Side-chain swaps in a minibinder against 3-phosphoshikimate 1-carboxyvinyltransferase

The target is 3-phosphoshikimate 1-carboxyvinyltransferase from Gammaproteobacteria.

Target sequence: MKFDGIPDVTTHRTRRGHREPARFESVSNRALLLAALARGTTVLTNLLDSDDVRHMLNALSALGVQYTLSADRTRCEVTGNGGPLRSAAALELFLGNAGTAMRPLAAALCLGSNDIVLTGEPRMKERPIGHLVDALRQGGAQIDYLEQENYPPLRLRGGFQGGNVEVDGSVSSQFLTRC

Starting binder: MKITLSVFVYDDDDDDDYILSIEYDTDDDGYVSISEYDLDDGTSSEIRVKLGATNEITLSPDGATTTIYN

Structure prediction before any mutation:
Amino acid sequence: MKFDGIPDVTTHRTRRGHREPARFESVSNRALLLAALARGTTVLTNLLDSDDVRHMLNALSALGVQYTLSADRTRCEVTGNGGPLRSAAALELFLGNAGTAMRPLAAALCLGSNDIVLTGEPRMKERPIGHLVDALRQGGAQIDYLEQENYPPLRLRGGFQGGNVEVDGSVSSQFLTRC
Amino acid sequence: MKITLSVFVYDDDDDDDYILSIEYDTDDDGYVSISEYDLDDGTSSEIRVKLGATNEITLSPDGATTTIYN
């Protein structure tokens, strides 16, 4: 299906000026996650067909997100969840070596009530994730390392509530929750 | 209601550091967004969609463009 009109609302454009080049996997996976969190229909066009994006699509499907994917896998119509992603049952999500899926999913899944293992290929288990986990834990997230400290696989059980966060490094992150 | 998660992320393939933000706002215009802010060169990017609308996100290696249909 193709949109046939001139848009009558704001168009928002994303741009990265420094990174060589903008990582198509990263922006594709961020858009997929965004569409899954939204309420309503989001149509993605010119979606990258790569192993990283396929892992993200499989993970979203396992989490119960509904989408229709074109035969060439470059157009995806997502029916959003209208809030944090949840799993009714314990799940294991295999993300291959898709770091562009691992980190955003780890953050987003801590917002919901979940019991999810995020895992991947041996190379994924060599990629440190301790700074992100420390930040999420400061916000209340319940996260376990299943094999090696500071490395995937992770078990996520939700619990993120927000609050002030101190991150090891040069910049502190803060979270703001409104009622 | 507005929920914001912002975390510092190390890039395990580079020296680059960035802030990943997820923002879910149901007040006024109602939206969800995902942003990255690169701490090394000060560049940023944001993708957002309006809740309850039909949104189209056109992707490219350079980024994303959101078009909102009423």

All structures and outcomes described here are model predictions rather than experimental results.

Step 1. The binder swap is A to S at position 64, where the strand 6 alanine grazes target H12 and V27. Our calculations indicate that it favors complex formation, and it enters the baseline. The serine makes no lasting contact, but the pose shifts, bringing binder I3 against target F160 and binder V7 against target V167. Any benefit seems indirect.

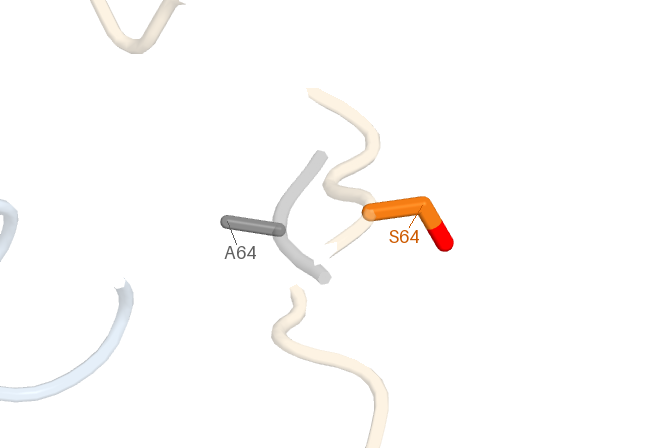
A to S at position 64, the old binder overlaid on the new pose, with the old side chain gray, the new one orange and no target residue (blue in close-ups) near enough to draw. Dashes in these pictures mark polar contacts in a single prediction; the text goes by what most predictions agree on, which may be fewer bonds.

Step 2. The swaps are E to A at position 56, which brushes target V43, and G to N at position 63, which brushes target R23 and V27. As a result, predicted affinity decreases sharply, and the baseline stands. The new contacts are also faint and explain little, although the binder moves and its L59 leaves target V27.

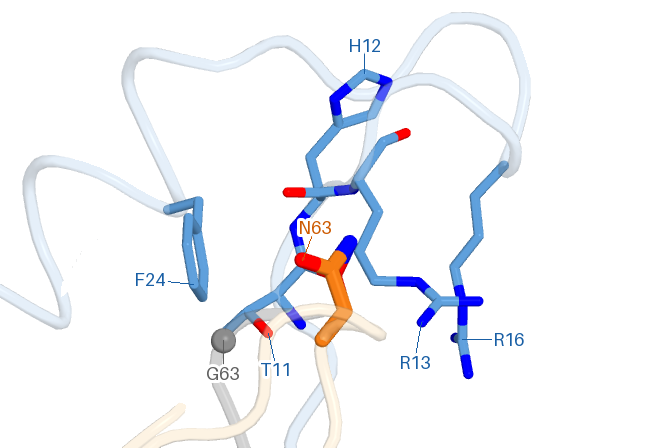
G to N at position 63, the old binder overlaid on the new pose, near target H12, R16 and F24.

Step 3. The swaps are E to G at position 56, beside target V43, and D to E at loop position 62, which rests against target E20. With these applied, binding is presumably much reduced, and neither is kept. The pose shifts, and binder E62 only skims target R15. Glycine may loosen strand 5, but neither replacement of binder E56 is tested alone.

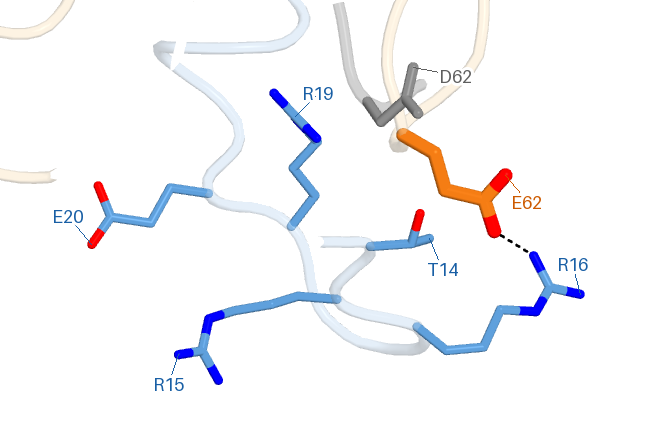
D to E at position 62, with target R15, R19 and E20.

Step 4. The swaps are V to Q at position 7, nestled against target H131, L132, A135 and V167, and I to F at position 34, against target R30 and L34. Our calculations indicate that they strongly disfavor complex formation, so both are dropped. The glutamine loses target H131 and A135. The phenylalanine reaches target L33 and P104 but gives up a backbone hydrogen bond to target R30. A polar amide and a bulky ring may each fit these largely nonpolar surfaces poorly.

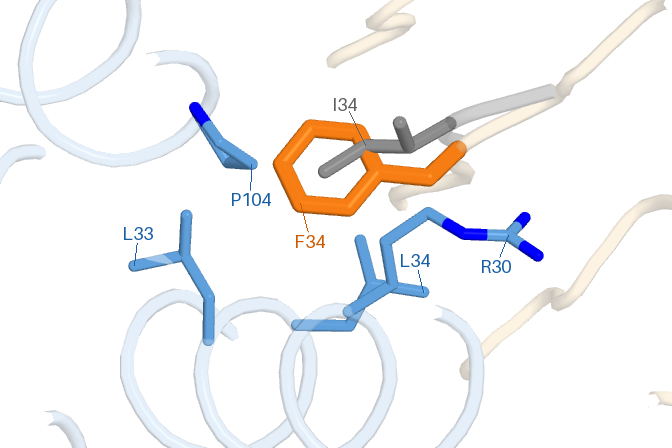
I to F at position 34, with target R30, L33, L34 and P104.

Step 5. The swaps are D to P at loop position 12, which grazes target P128, and S to Y at position 44, which has no lasting contact. As a result, predicted affinity increases, and both join the baseline. The proline settles against target P128, while the tyrosine finds no steady partner. Ring-to-ring contact and a stiffer loop could help, though the two swaps cannot be separated.

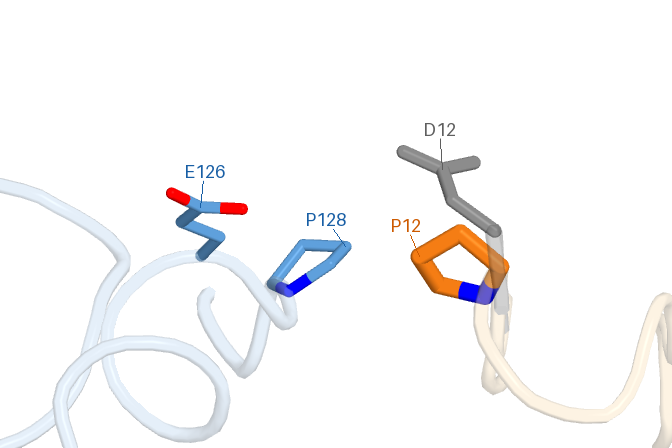
D to P at position 12, with target E126 and P128.

Step 6. The swaps are L to I at loop position 51, whose backbone hydrogen-bonds to target R39 and G40, and I to A at position 68, which has no stable contact. With these applied, binding is presumably reduced, and the baseline stays. The isoleucine lies against target A38 and R39 but loses both backbone bonds. Branching near the main chain may distort this loop.

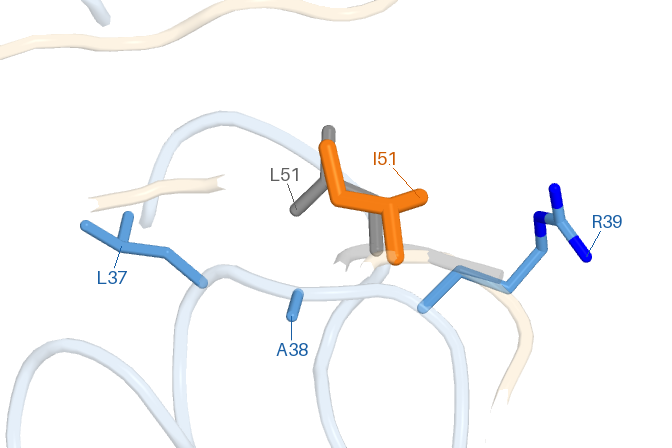
L to I at position 51, with target L37, A38 and R39.

Step 7. The swaps are D to V at position 14, salt-bridged to target R127; R to K at position 48, brushing target L34; and L to Q at position 59, against target V27, S28, A31, N46 and L47. Our calculations indicate that they strongly disfavor complex formation, and all are discarded. The pose shifts and the salt bridge disappears. The glutamine hydrogen-bonds to target F24 and S28 but leaves A31 and L47, probably a poor trade in a mostly nonpolar pocket.

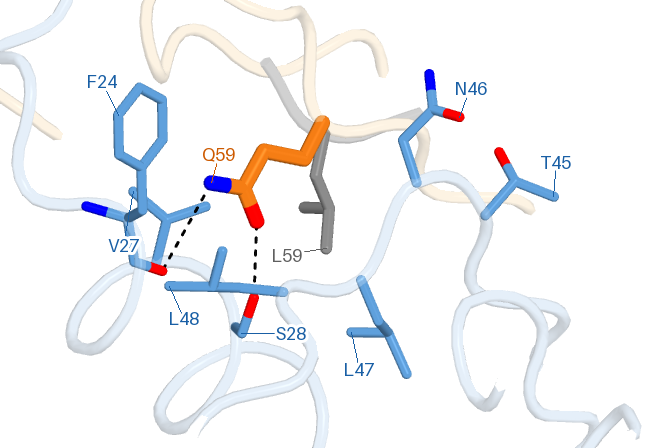
L to Q at position 59, with target F24, V27, S28 and L47.

Step 8. The swaps are S to K at position 45, hydrogen-bonded to target R30, and again L to Q at position 59, in the pocket by target V27. As a result, predicted affinity falls steeply, and the baseline is unchanged. In a shifted pose, the lysine loses the bonds to target R30 and sits near target R23, where like charges probably repel. The glutamine again loses target A31 and L47, but its share of the cost is unknown.

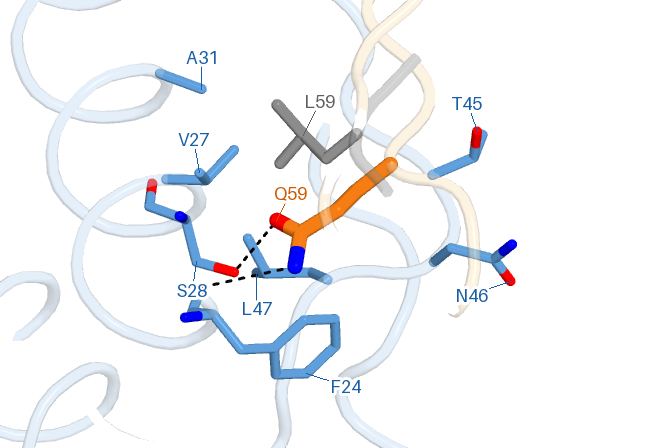
L to Q at position 59, with target V27, S28, A31 and L47.

Step 9. The swaps are D to E at position 28, grazing target R39; D to N at position 38, salt-bridged to target R19 and R23; and A to R at position 53, grazing target G40 and T41. With these applied, binding is presumably about maintained, and the baseline stays. The asparagine forfeits both salt bridges, and the other two gain nothing. Those bridges may contribute little, perhaps because water competes for the charges.

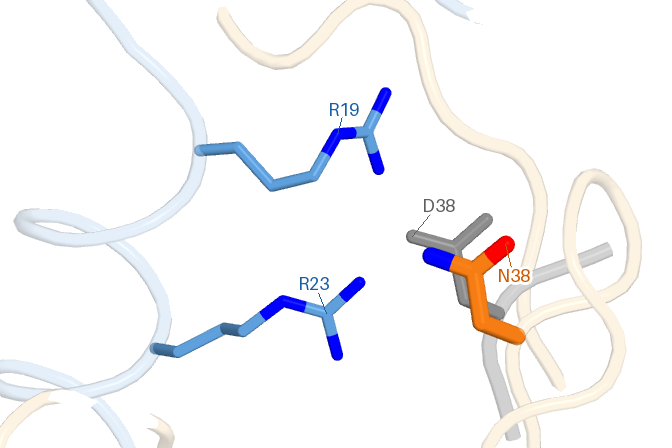
D to N at position 38, with target R19 and R23.

Step 10. The swaps are D to Y at position 11, salt-bridged to target R103 and R127, and I to A at position 22, which skims target A107. Our calculations indicate that they strongly disfavor complex formation, and neither is kept. The tyrosine leans on target R103 without compensating its charge, the alanine loses contact, and the binder shifts. Losing an acid between two arginines is a plausible cause.

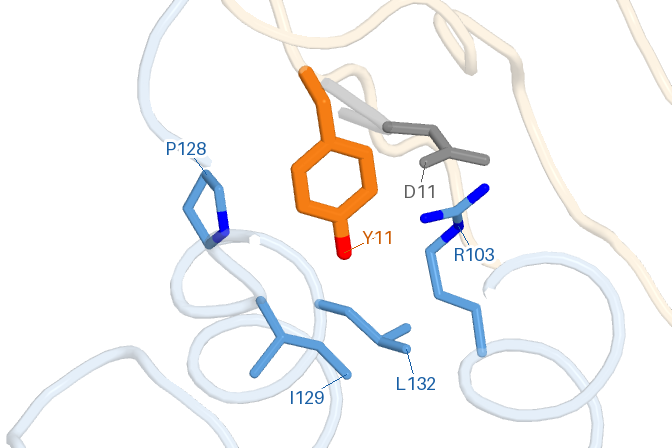
D to Y at position 11, the old binder overlaid on the new pose, with target R103, P128 and L132.

Step 11. The swaps are D to E at position 13, salt-bridged to target R123 and R127; L to Q at position 20, brushing target R103; and D to H at position 29, with a backbone hydrogen bond to target R39. As a result, predicted affinity decreases greatly, and the baseline stands. The pose moves, the glutamate bridges only to target R123, and the histidine loses contact. The longer acid may be misaligned, though any of the three could be responsible.

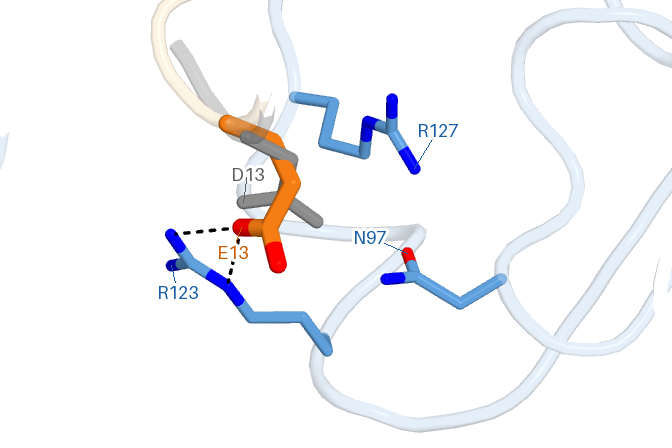
D to E at position 13, with target N97, R123 and R127.

Step 12. The swaps are F to E at position 8, against target H131 and V171; D to E at position 14, salt-bridged to target R127; and I to V at position 47, against target R30, A31 and L34. With these applied, binding is presumably enhanced, and all three enter the baseline. Binder E8 makes a backbone hydrogen bond to target H131, while binder E14 gives up the salt bridge, which thus appears dispensable. The valine adds target V27 and may sit more snugly on that helix, but no swap can be credited alone.

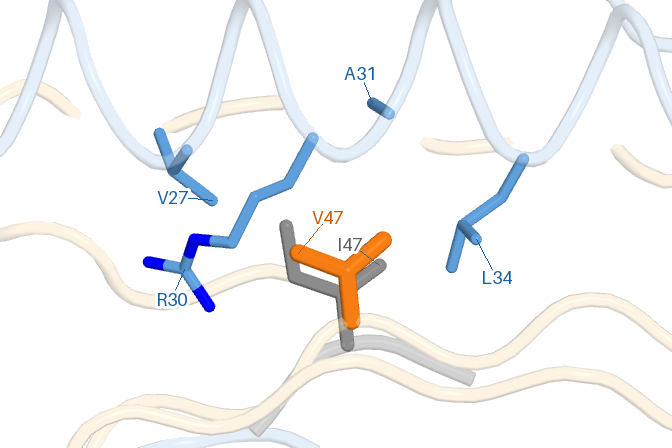
I to V at position 47, with target V27, R30, A31 and L34.

Step 13. The swap is L to T at position 59, where leucine contacts target V27, S28, A31, N46 and L47. Our calculations indicate that it is roughly neutral toward complex formation, and leucine stays. Threonine retains target V27 and the backbone bonds to target T45 and N46, adding a hydrogen bond to the latter. Full leucine packing therefore seems optional, and any trouble with glutamine may reflect its long polar side chain.

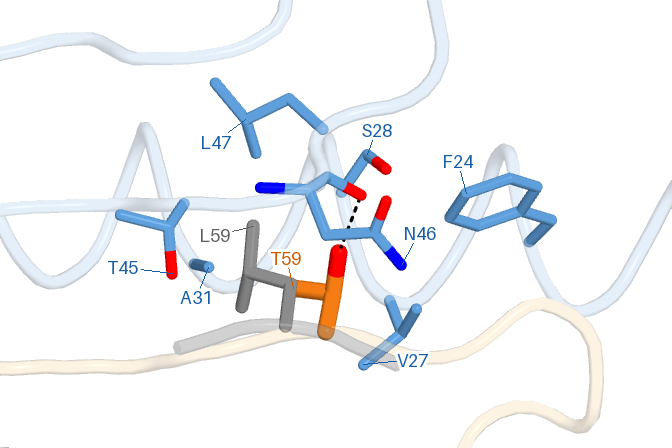
L to T at position 59, with target V27, T45 and N46.

Step 14. The swaps are S to F at position 6, whose backbone pairs with target V167, and G to T at position 42, which has no lasting contact. As a result, predicted affinity decreases, and both are dropped. The phenylalanine meets target F175 but the backbone bond is lost, and the threonine finds no partner. Strand pairing may be worth more here than an aromatic contact.

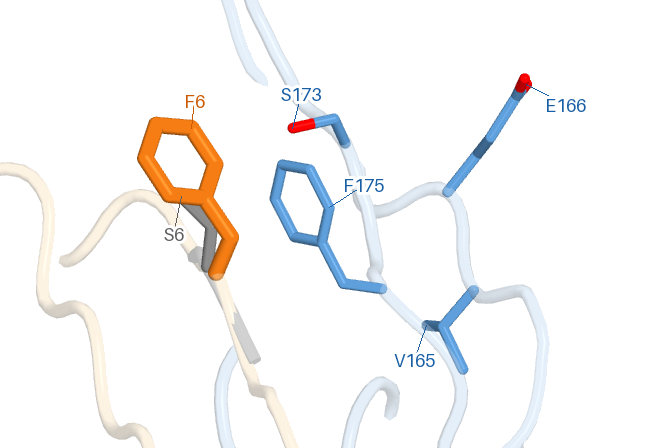
S to F at position 6, with target V165, E166 and F175.

Step 15. The swaps are T to Y at position 43, against target H12 and R23; L to Y at position 51, backbone-bonded to target R39 and G40; and T to Q at position 58, hydrogen-bonded to target T45. With these applied, binding is presumably about maintained, and the baseline stays. In a shifted pose, binder Y51 keeps its backbone bonds and reaches target A38 and G82. Binder Y43 loses target H12 and binder Q58 loses its hydrogen bond, so gains and losses may cancel.

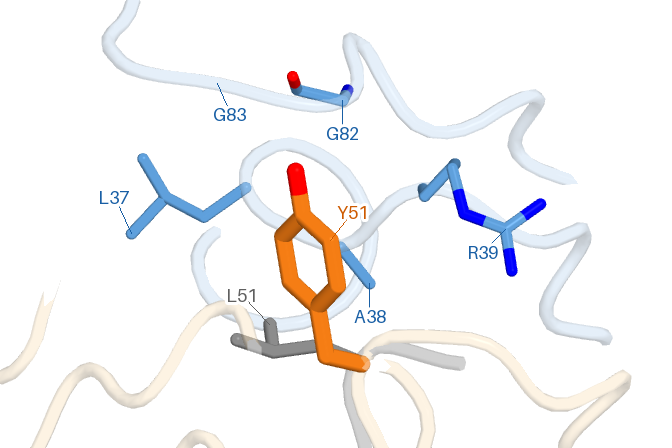
L to Y at position 51, with target A38, R39 and G82.

The best design is the baseline from step 12, carrying the swaps at positions 8, 12, 14, 44, 47 and 64. It is predicted to bind far better than the starting binder, with a confidently modelled interface.

Final binder: MKITLSVEVYDPDEDDDYILSIEYDTDDDGYVSISEYDLDDGTYSEVRVKLGATNEITLSPDGSTTTIYN

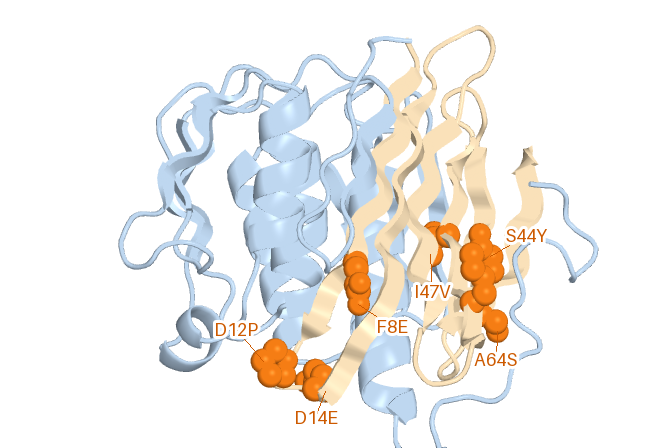
The final complex, with the target pale blue, the binder pale orange and side chains that differ from the start as orange spheres.

The predictions favor a binder that pairs backbones with the target at two edges: binder T4 and S6 with target G163, V165 and V167, and binder N55, I57 and L59 with target T41, V43 and T45. They favor aliphatic side chains at binder positions 5 and 7, facing target L132, and at 34 and 47, facing the target helix bearing R30 and L34. Binder position 59 accepts leucine or threonine. Aspartates at binder positions 11 and 13 complement target R103, R123 and R127, proline at 12 meets target P128, and serine at 45 hydrogen-bonds to target R30.

Although the evidence comes from combined swaps, the predictions argue against glutamine at binder positions 7 and 59, bulky rings at 6, 11 and 34, lysine near target R23, and changes that break the backbone hydrogen bonds.